User: The target is a CR-type domain-containing protein from a candidate division Zixibacteria bacterium.

Target sequence: MAMKIEIVERSGNAVVVECGSCRGTGESRHKRFCKACNGTGHVTLMCESEEIPIVSCSSCHGTGESQELVYCRACQGVGVVPAYGKYKIRKVERVD

Starting antibody Fv, numbered sequentially along each chain: VH: QVQLQESGPGLVKPSETLSLTCTVSGGSIRNYIWSWIRQPPGKGLEWIGYITSNGRALYNPSLRSRVTISVDTSKNQFSLKLSSVTAADTAVYYCARVLYDGVSMGDAFDIWGQGTMVTVSS VL: DIQMTQSPSSLSASVGDRVTITCQASQDIDKYLNWYQQKPGKAPKLLIYDATNLQTGVPSRFSGSGSGTDFTFTISSLQPEDIATYYCQQGYDAPLTFGLGTKVDIK

In silico complex, binder last:
């Protein structure tokens, strides 16, 4: 089931998105912190260029999980990716 | 190569506060979760708690009322305070990094400090 | 809290022997069981995470198996440098908990 894409902020090549695996809570299912977002609920996608659309990860359909309790390797738990190009995941230091 | 080193007083009086610092070198404290774990002499390991690099902490319920873990990203350090100590708090204290490989949702500790012995005695 | 029961508490074996240590969780922890080696006076060292994944730099004679509640750690051919205490640890639910350890000695 595809998850809603939540873009929080876009500034140049950087796009802040809601972490798909924890649904923006920063918490995993078992009273622990989500490691994909370092407990913040969001990550920054550092794209190759401006204006690249953000889409659901085709491997996990936006869930951030490949199976129960395993992060999707393709998106590393985030659930969304740039539509094309290389990118890096940078964990957000605060959520404000 | 990331390395962790504990520092702080090795002797603490009963009822006082144990205070330790873990310094991370060879890598950034950011983007990982950092833990304190202790081991009484000749005994097993007890998880104290851990903290994200943005300051969210989770504690073992057995110690929650007495423990505070803090992080200072500008110094590449995180710290432990344990108040109202007794002889039962005598242990080797370790700092450790929580493993993140991009796939595992479970928590393991992939990098440990050398440990520092803290004795609670008058 | 998830209690981890480790057995045996100690064992002695000869160099070259196959050594097996077991760990049982008080409830289903899926595959999130980790194994550590601790030599006297040293910090624990992660050997295996998530039941079967060998940590980088760890010799291939170490292996792990299991899921759910029952887990096994194996040294296929015991070496003199493997004298240590081995701990299991569940990474599934907080508080994170360890087994009491298995001390391995050479005969």
């Amino acid at each position: 089931m595809a998850m809603k894409i939540e873009i929080v902020e876009r500034s140049g090549n950087a796009v802040v998105v809601e972490c798909g695996s924890c649904r923006g809570t920063g918490e995993s299912r078992h009273k622990r912190f989500c490691k994909a977002c370092n407990g913040t609920g969001h990550v920054t996608l550092m794209c190759e260029s401006e204006e690249i659309p953000i889409v659901s990860c085709s491997s996990c359909h936006g869930t951030g999980e490949s199976q129960e309790l395993v992060y999707c390797r393709a998106c590393q738990g985030v659930g969304v990716v740039p539509a094309y190009g290389k990118y890096k995941i940078r964990k957000v230091e605060r959520v404000d | 190569q990331v390395q962790l080193q504990e520092s702080g007083p090795g002797l603490v009086k009963p009822s006082e506060t144990l205070s330790l610092t873990c310094t991370v070198s060879g890598g950034s404290i950011r983007n990982y979760i950092w833990s304190w774990i202790r081991q009484p002499p000749g005994k097993g390991l007890e998880w104290i708690g851990y903290i994200t690099s943005n300051g969210r902490a989770l504690y073992n319920p057995s110690l929650r009322s007495r423990v505070t873990i803090s992080v200072d990203t500008s110094k590449n350090q995180f710290s432990l305070k344990l108040s109202s100590v007794t002889a039962a708090d005598t242990a080797v204290y370790y700092c450790a990094r929580v493993l993140y490989d991009g796939v595992s949702m479970g928590d393991a500790f992939d990098i440990w400090g050398q440990g520092t012995m803290v004795t609670v005695s008058s | 809290d998830i209690q981890m029961t480790q057995s045996p508490s100690s064992l002695s074996a000869s160099v070259g022997d196959r050594v097996t240590i077991t760990c049982q969780a008080s409830q289903d922890i899926d595959k999130y069981l980790n194994w550590y080696q601790q030599k006297p006076g040293k910090a624990p060292k992660l050997l295996i995470y998530d039941a079967t994944n060998l940590q980088t730099g760890v010799p291939s004679r170490f292996s792990g198996s299991g899921s759910g509640t029952d887990f096994t750690f194996t040294i296929s051919s015991l070496q003199p440098e493997d004298i240590a205490t081995y701990y299991c640890q569940q990474g599934y639910d907080a508080p994170l908990t360890f087994g009491l350890g298995t001390k391995v000695d050479i005969k």

Model: Every structure and binding outcome here is a computed prediction, and none has been checked by experiment.

User: The first step makes two mutations: heavy-chain I to Q at position 33 and light-chain G to V at position 91. I33 grazes target F33, K35 and N38, and the G91 backbone hydrogen-bonds to target R32. Is the pair neutral for binding?

Model: Yes, it is predicted to be neutral, so the starting design remains the baseline. Q33 still only skims the target, and V91 keeps the backbone bond, which needs no particular side chain.

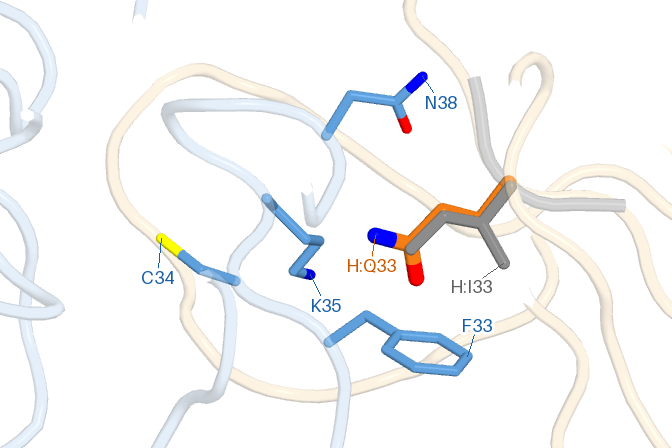
Heavy-chain I to Q at position 33 near target F33, K35 and N38, with the old side chain gray, the new one orange and target residues blue. In every panel, a dashed line is a polar contact in that particular model; a bond that most other predictions lack is treated as absent in the text.

User: Light-chain L96 lightly brushes target R32. Is binding preserved, improved or reduced following L to F at position 96?

Model: Predicted binding is reduced. The variant has no reliable pose, so crowding by the larger ring is only a guess.

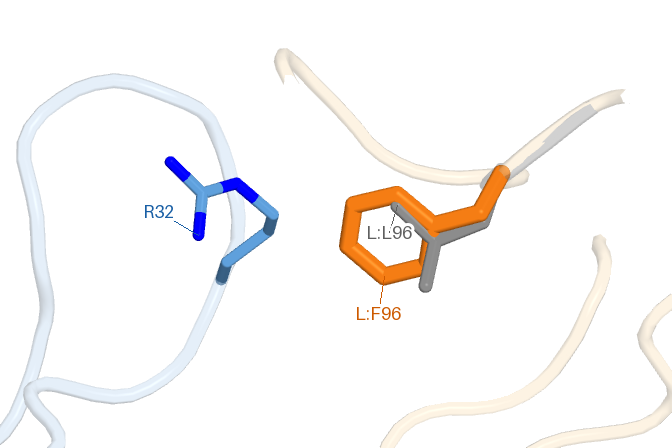
Light-chain L to F at position 96 near target R32, overlaid on the baseline pose.

User: Heavy-chain Y50 and R56 both lie against target F33. Y50 bonds to its backbone, while R56 forms a salt bridge with target E27 and bonds to the T25 and G39 backbones. Tell me if Y to W at position 50 with R to D at position 56 compromises binding.

Model: Yes, predicted binding is severely compromised, and no dependable pose emerges. Aspartate may repel E27 and tryptophan may be too bulky, but their effects cannot be separated.

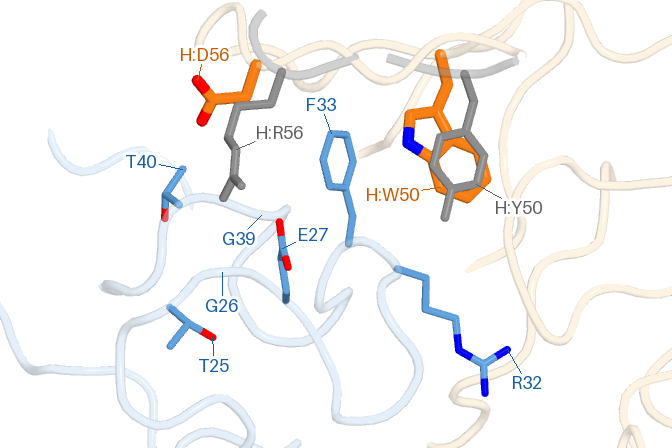
Heavy-chain Y to W at position 50 and R to D at position 56, near target T25, E27, F33 and G39.

User: Heavy-chain D107 forms salt bridges with target R32 and K35. Does D to T at position 107 give a stronger binder?

Model: No, it is predicted to be far weaker. The pose is uncertain, but removing the negative partner of these basic residues is a likely cause.

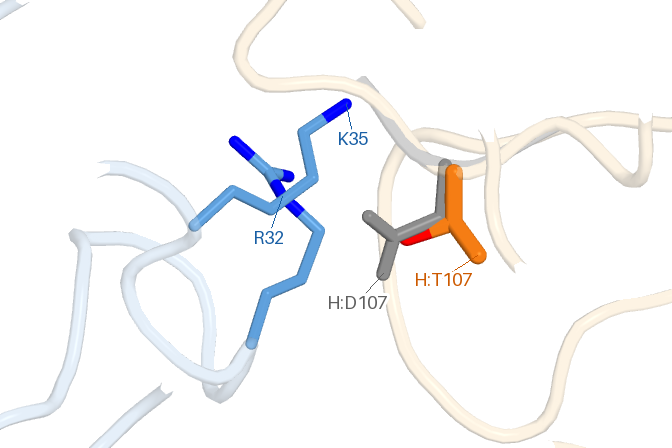
Heavy-chain D to T at position 107, beside target R32 and K35.

User: Is heavy-chain Y to E at position 50 neutral, given that the tyrosine rests on target F33 and bonds to its backbone?

Model: Yes, it is neutral in the prediction, and the baseline stays. E50 loses the bond but still contacts F33, suggesting that this bond is dispensable.

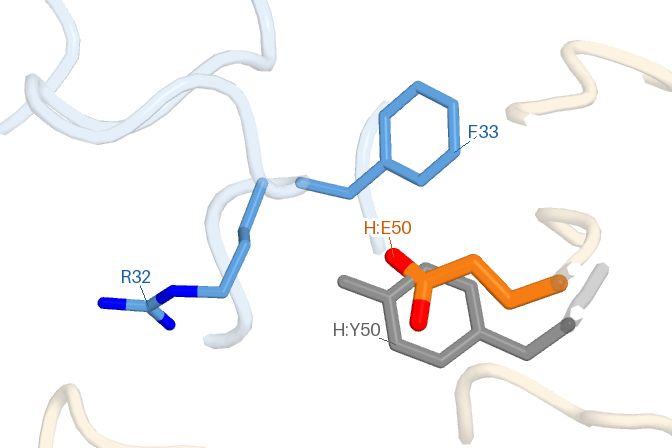
Heavy-chain Y to E at position 50, beside target R32 and F33.

User: Light-chain D93 touches target H30 and forms a salt bridge with target K31. Is binding preserved, improved or reduced following D to S at position 93?

Model: Predicted binding is improved, and this becomes the baseline. S93 keeps the H30 contact without the salt bridge. Elsewhere, light-chain D30 reaches target L69 and heavy-chain V103 reaches target V70, while some other contacts disappear. The local contacts do not explain the gain.

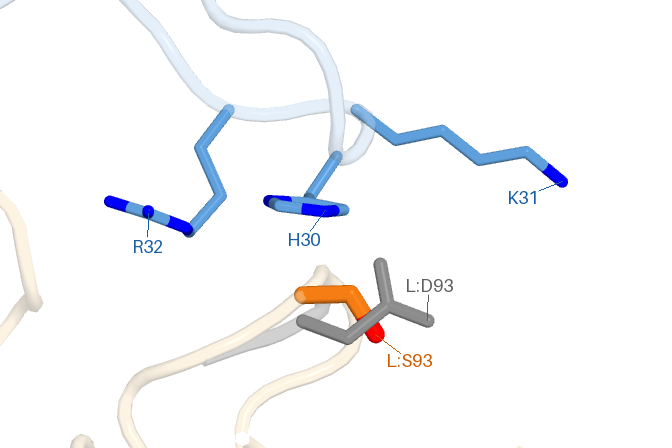
Light-chain D to S at position 93, beside target H30, K31 and R32.

User: On the heavy chain, T52 contacts target F33 and N38, L58 contacts F33, and Y100 lies against target K35, A36, Y71 and K91. Tell me if combining T to I at position 52, L to K at position 58 and Y to N at position 100 compromises binding.

Model: It doesn't; it strengthens predicted binding, and all three enter the baseline. I52 meets target F33 and G39. K58 forms a salt bridge with target E27 and lies along K31, R32 and F33. N100 hydrogen-bonds to target N38 and the K35 backbone. The added polar pairing plausibly helps, though no single mutation can be credited.

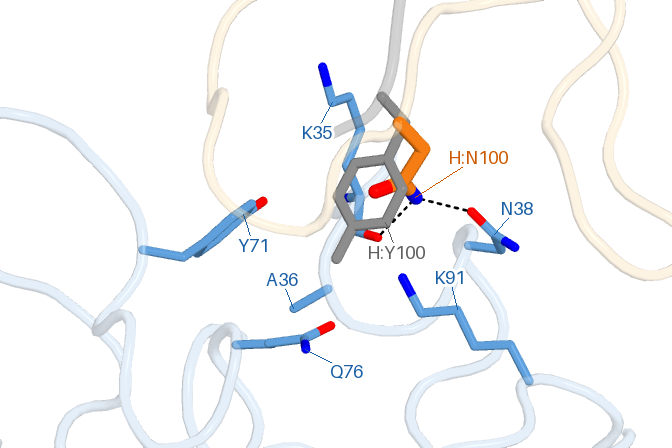
Heavy-chain Y to N at position 100, among target K35, N38, Y71 and K91.

User: Heavy-chain I52 touches target F33 and G39, while heavy-chain V103 touches target V70 and pairs backbones with Y71. Do I to V at position 52 and V to I at position 103 give a stronger binder?

Model: Yes, it is predicted to be stronger, and both are carried forward. V52 adds contacts with target N38 and T40, and I103 adds target R73. The shorter side chain may settle closer while the longer reaches farther, but either could account for the gain.

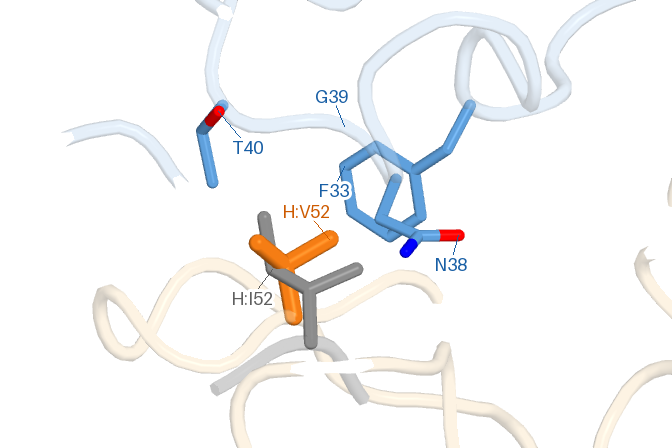
Heavy-chain I to V at position 52, beside target F33, N38, G39 and T40.

User: Heavy-chain N100 now bonds to target K35, N38 and K91, and light-chain Y92 to target H30 and R32. Is N to L at position 100 with Y to T at position 92 neutral?

Model: No, it is predicted to be detrimental. L100 merely rests against K35. T92 keeps its backbone bond to R32 and touches H30 without bonding to it. Lost hydrogen bonds at either site could be responsible.

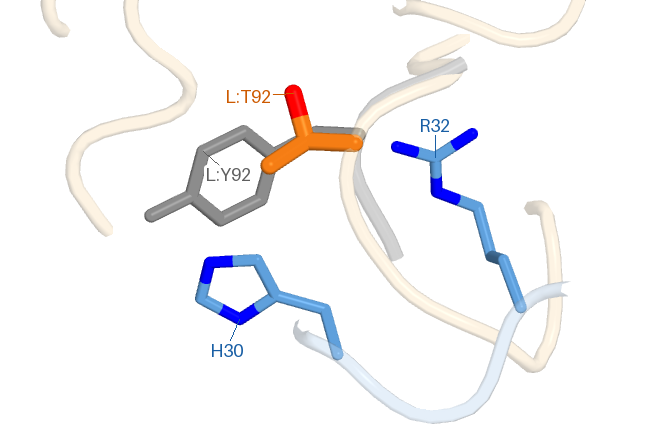
Light-chain Y to T at position 92, beside target H30 and R32.

User: Heavy-chain Y50 still contacts target F33 and bonds to its backbone. Is binding preserved, improved or reduced following Y to R at position 50?

Model: Predicted binding is greatly reduced. R50 bonds to the target K31 backbone and lies against R32 and F33, while heavy-chain D107 loses its salt bridge to R32. Since glutamate is tolerated here, positive charge near R32 is the likely problem.

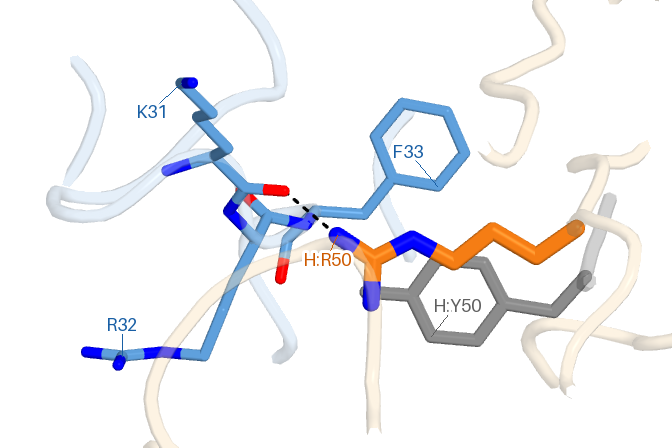
Heavy-chain Y to R at position 50, beside target K31, R32 and F33.

User: Heavy-chain R30 skims target N38 and the stretch from K91 onward, and heavy-chain K58 pairs with target E27. Tell me if R to K at position 30 with K to N at position 58 compromises binding.

Model: Yes, modelled binding is compromised. K30 stays peripheral. N58 touches target F33 and bonds to the K31 backbone, but the E27 salt bridge is gone. That loss is a plausible cause, though it is not isolated.

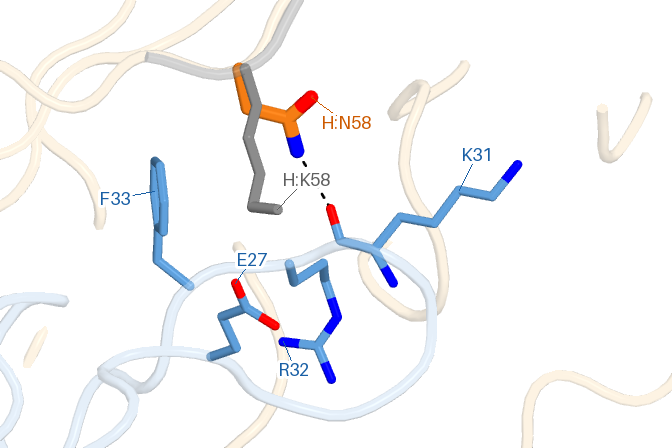
Heavy-chain K to N at position 58, near target E27, K31, R32 and F33.

User: Heavy-chain N100 bonds to target K35, N38 and K91, and heavy-chain I103 sits against target V70 and R73. Do N to Y at position 100 and I to Y at position 103 give a stronger binder?

Model: No, it is expected to be weaker. Y103 keeps the same partners. Y100 trades the asparagine's bonds for one to the target Q76 backbone and contact with K35, A36 and Y71. That trade may be unfavorable, although bulk at 103 could also matter.

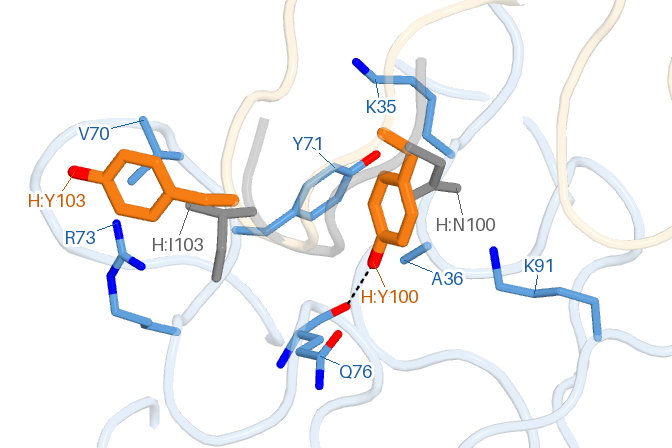
Heavy-chain N to Y at position 100 and I to Y at position 103, near target K35, V70, Y71, R73 and Q76.

User: Heavy-chain G106 bonds through its backbone to target K35. Is G to R at position 106 neutral?

Model: No, it is predicted to be highly detrimental. The bond survives, but heavy-chain I103 and M105 lose contact with target V70. A large positive side chain near target R32 and K35 probably disturbs the loop.

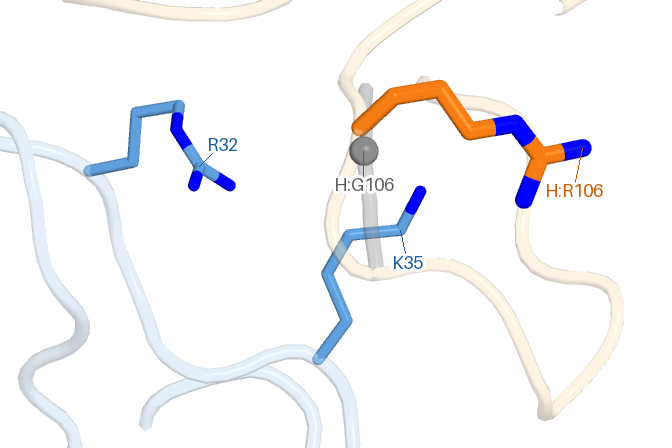
Heavy-chain G to R at position 106, beside target R32 and K35.

User: Heavy-chain I103 contacts target V70, Y71 and R73, and heavy-chain D107 forms a salt bridge with target R32. Is binding preserved, improved or reduced following I to F at position 103 and D to N at position 107?

Model: It is sharply reduced in the prediction, with no trustworthy pose. Asparagine has roughly aspartate's shape without its charge, so this fits the earlier threonine result, though F103 may contribute.

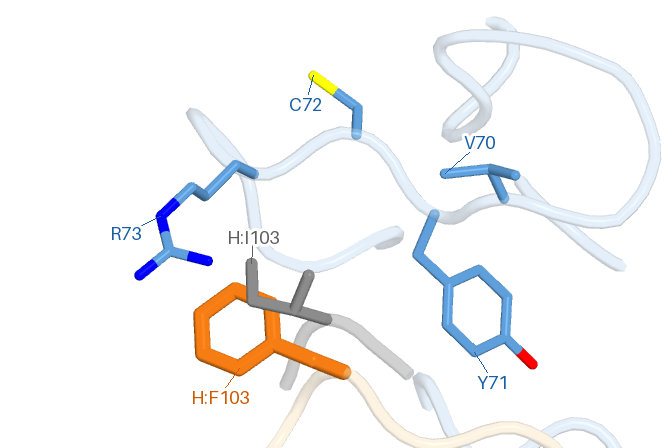
Heavy-chain I to F at position 103, near target V70, Y71 and R73.

User: Tell me if heavy-chain N to K at position 100 compromises binding, given the asparagine's bonds to target K35, N38 and K91.

Model: Yes, predicted binding suffers badly. K100 still bonds to N38 and touches K35, but it loses the other bonds and puts positive charge close to K91, which likely repels it.

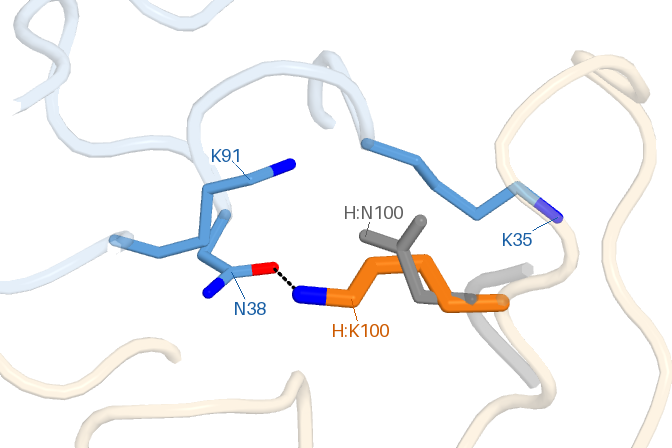
Heavy-chain N to K at position 100, among target K35, N38 and K91.

User: Heavy-chain M105 nestles against target E65, V70 and Y71, with a backbone bond to R32. Does M to D at position 105 give a stronger binder?

Model: No, computed binding is weaker. D105 gains a salt bridge with target R32 and hydrogen bonds to S28, L69 and Y71, but leaves E65 and V70. The new polar contacts apparently fail to repay the lost packing and the cost of burying a charge.

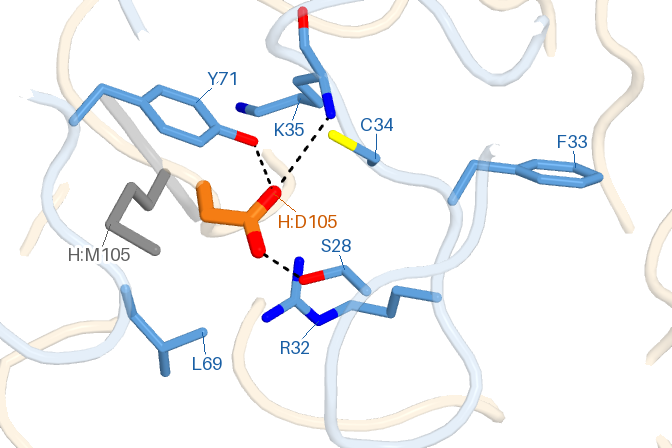
Heavy-chain M to D at position 105, among target S28, R32, L69 and Y71.

User: Heavy-chain N100 bonds to target K35, N38 and K91. Light-chain K31 touches target L69 and bonds to the E68 backbone, and light-chain Y92 engages target H30 and R32. Is it neutral to combine heavy-chain N to Y at position 100 with light-chain K to F at position 31 and Y to T at position 92?

Model: No, it is predicted to be detrimental. Y100 again swaps the asparagine's bonds for packing and a bond to target Q76. F31 meets target L69 and V70 but loses E68, and T92 loses H30. Any of these losses may contribute.

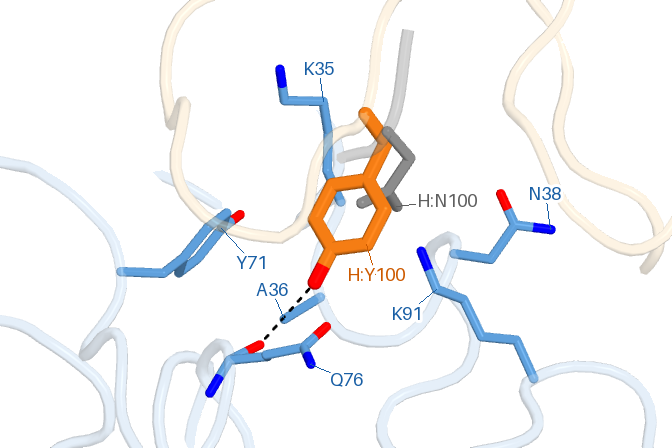
Heavy-chain N to Y at position 100, among target K35, N38, Y71, Q76 and K91.

User: Heavy-chain Y32 makes only glancing contact with target N38. Is binding preserved, improved or reduced following Y to N at position 32?

Model: Predicted binding is preserved, and the baseline is unchanged. N32 is just as marginal to N38, suggesting that neither side chain contributes much.

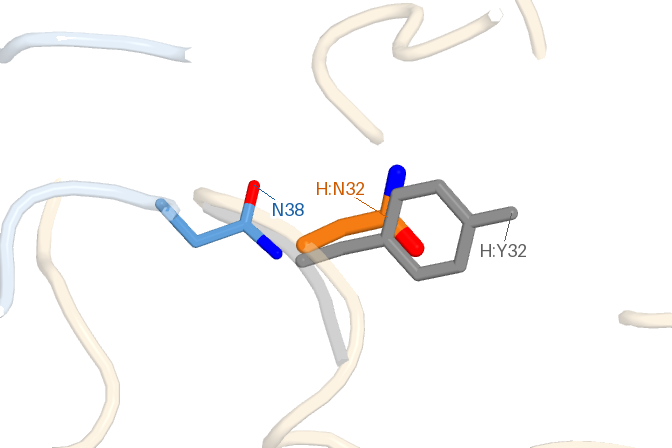
Heavy-chain Y to N at position 32, near target N38.

User: Which design is best overall?

Model: The baseline set at step eight, which has a confidently modelled interface and is predicted to bind far better than the start. It carries light-chain D to S at position 93 and four heavy-chain mutations: T to V at position 52, L to K at position 58, Y to N at position 100 and V to I at position 103.

Final sequence: VH: QVQLQESGPGLVKPSETLSLTCTVSGGSIRNYIWSWIRQPPGKGLEWIGYIVSNGRAKYNPSLRSRVTISVDTSKNQFSLKLSSVTAADTAVYYCARVLNDGISMGDAFDIWGQGTMVTVSS VL: DIQMTQSPSSLSASVGDRVTITCQASQDIDKYLNWYQQKPGKAPKLLIYDATNLQTGVPSRFSGSGSGTDFTFTISSLQPEDIATYYCQQGYSAPLTFGLGTKVDIK

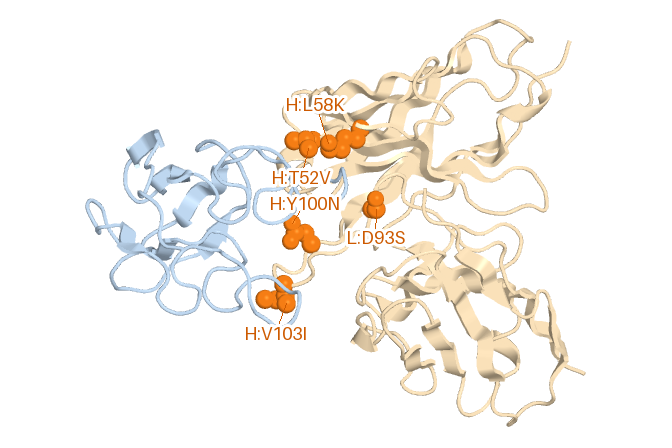
The final complex, with the target pale blue, the binder pale orange and side chains that differ from the start as orange spheres.

User: What does this target want from a binder?

Model: The predictions favor matched charges on the heavy chain: aspartate at 107 for target R32, and basic residues at 56 and 58 for target E27. They also favor a small, neutral hydrogen-bonding residue at heavy-chain 100, among target K35, N38 and K91. Aliphatic side chains suit heavy-chain 52, against target F33, and 103, against target V70, with methionine alongside at 105. On the light chain, Y92 and S93 suit target H30. Several of these preferences rest on combined mutations and are less certain.

The predictions disfavor positive charge at heavy-chain 50, 100 or 106, all near basic target residues, and glycine is best kept at 106. They also disfavor removing the charge at 107, or putting aspartate at 105 even though it adds hydrogen bonds.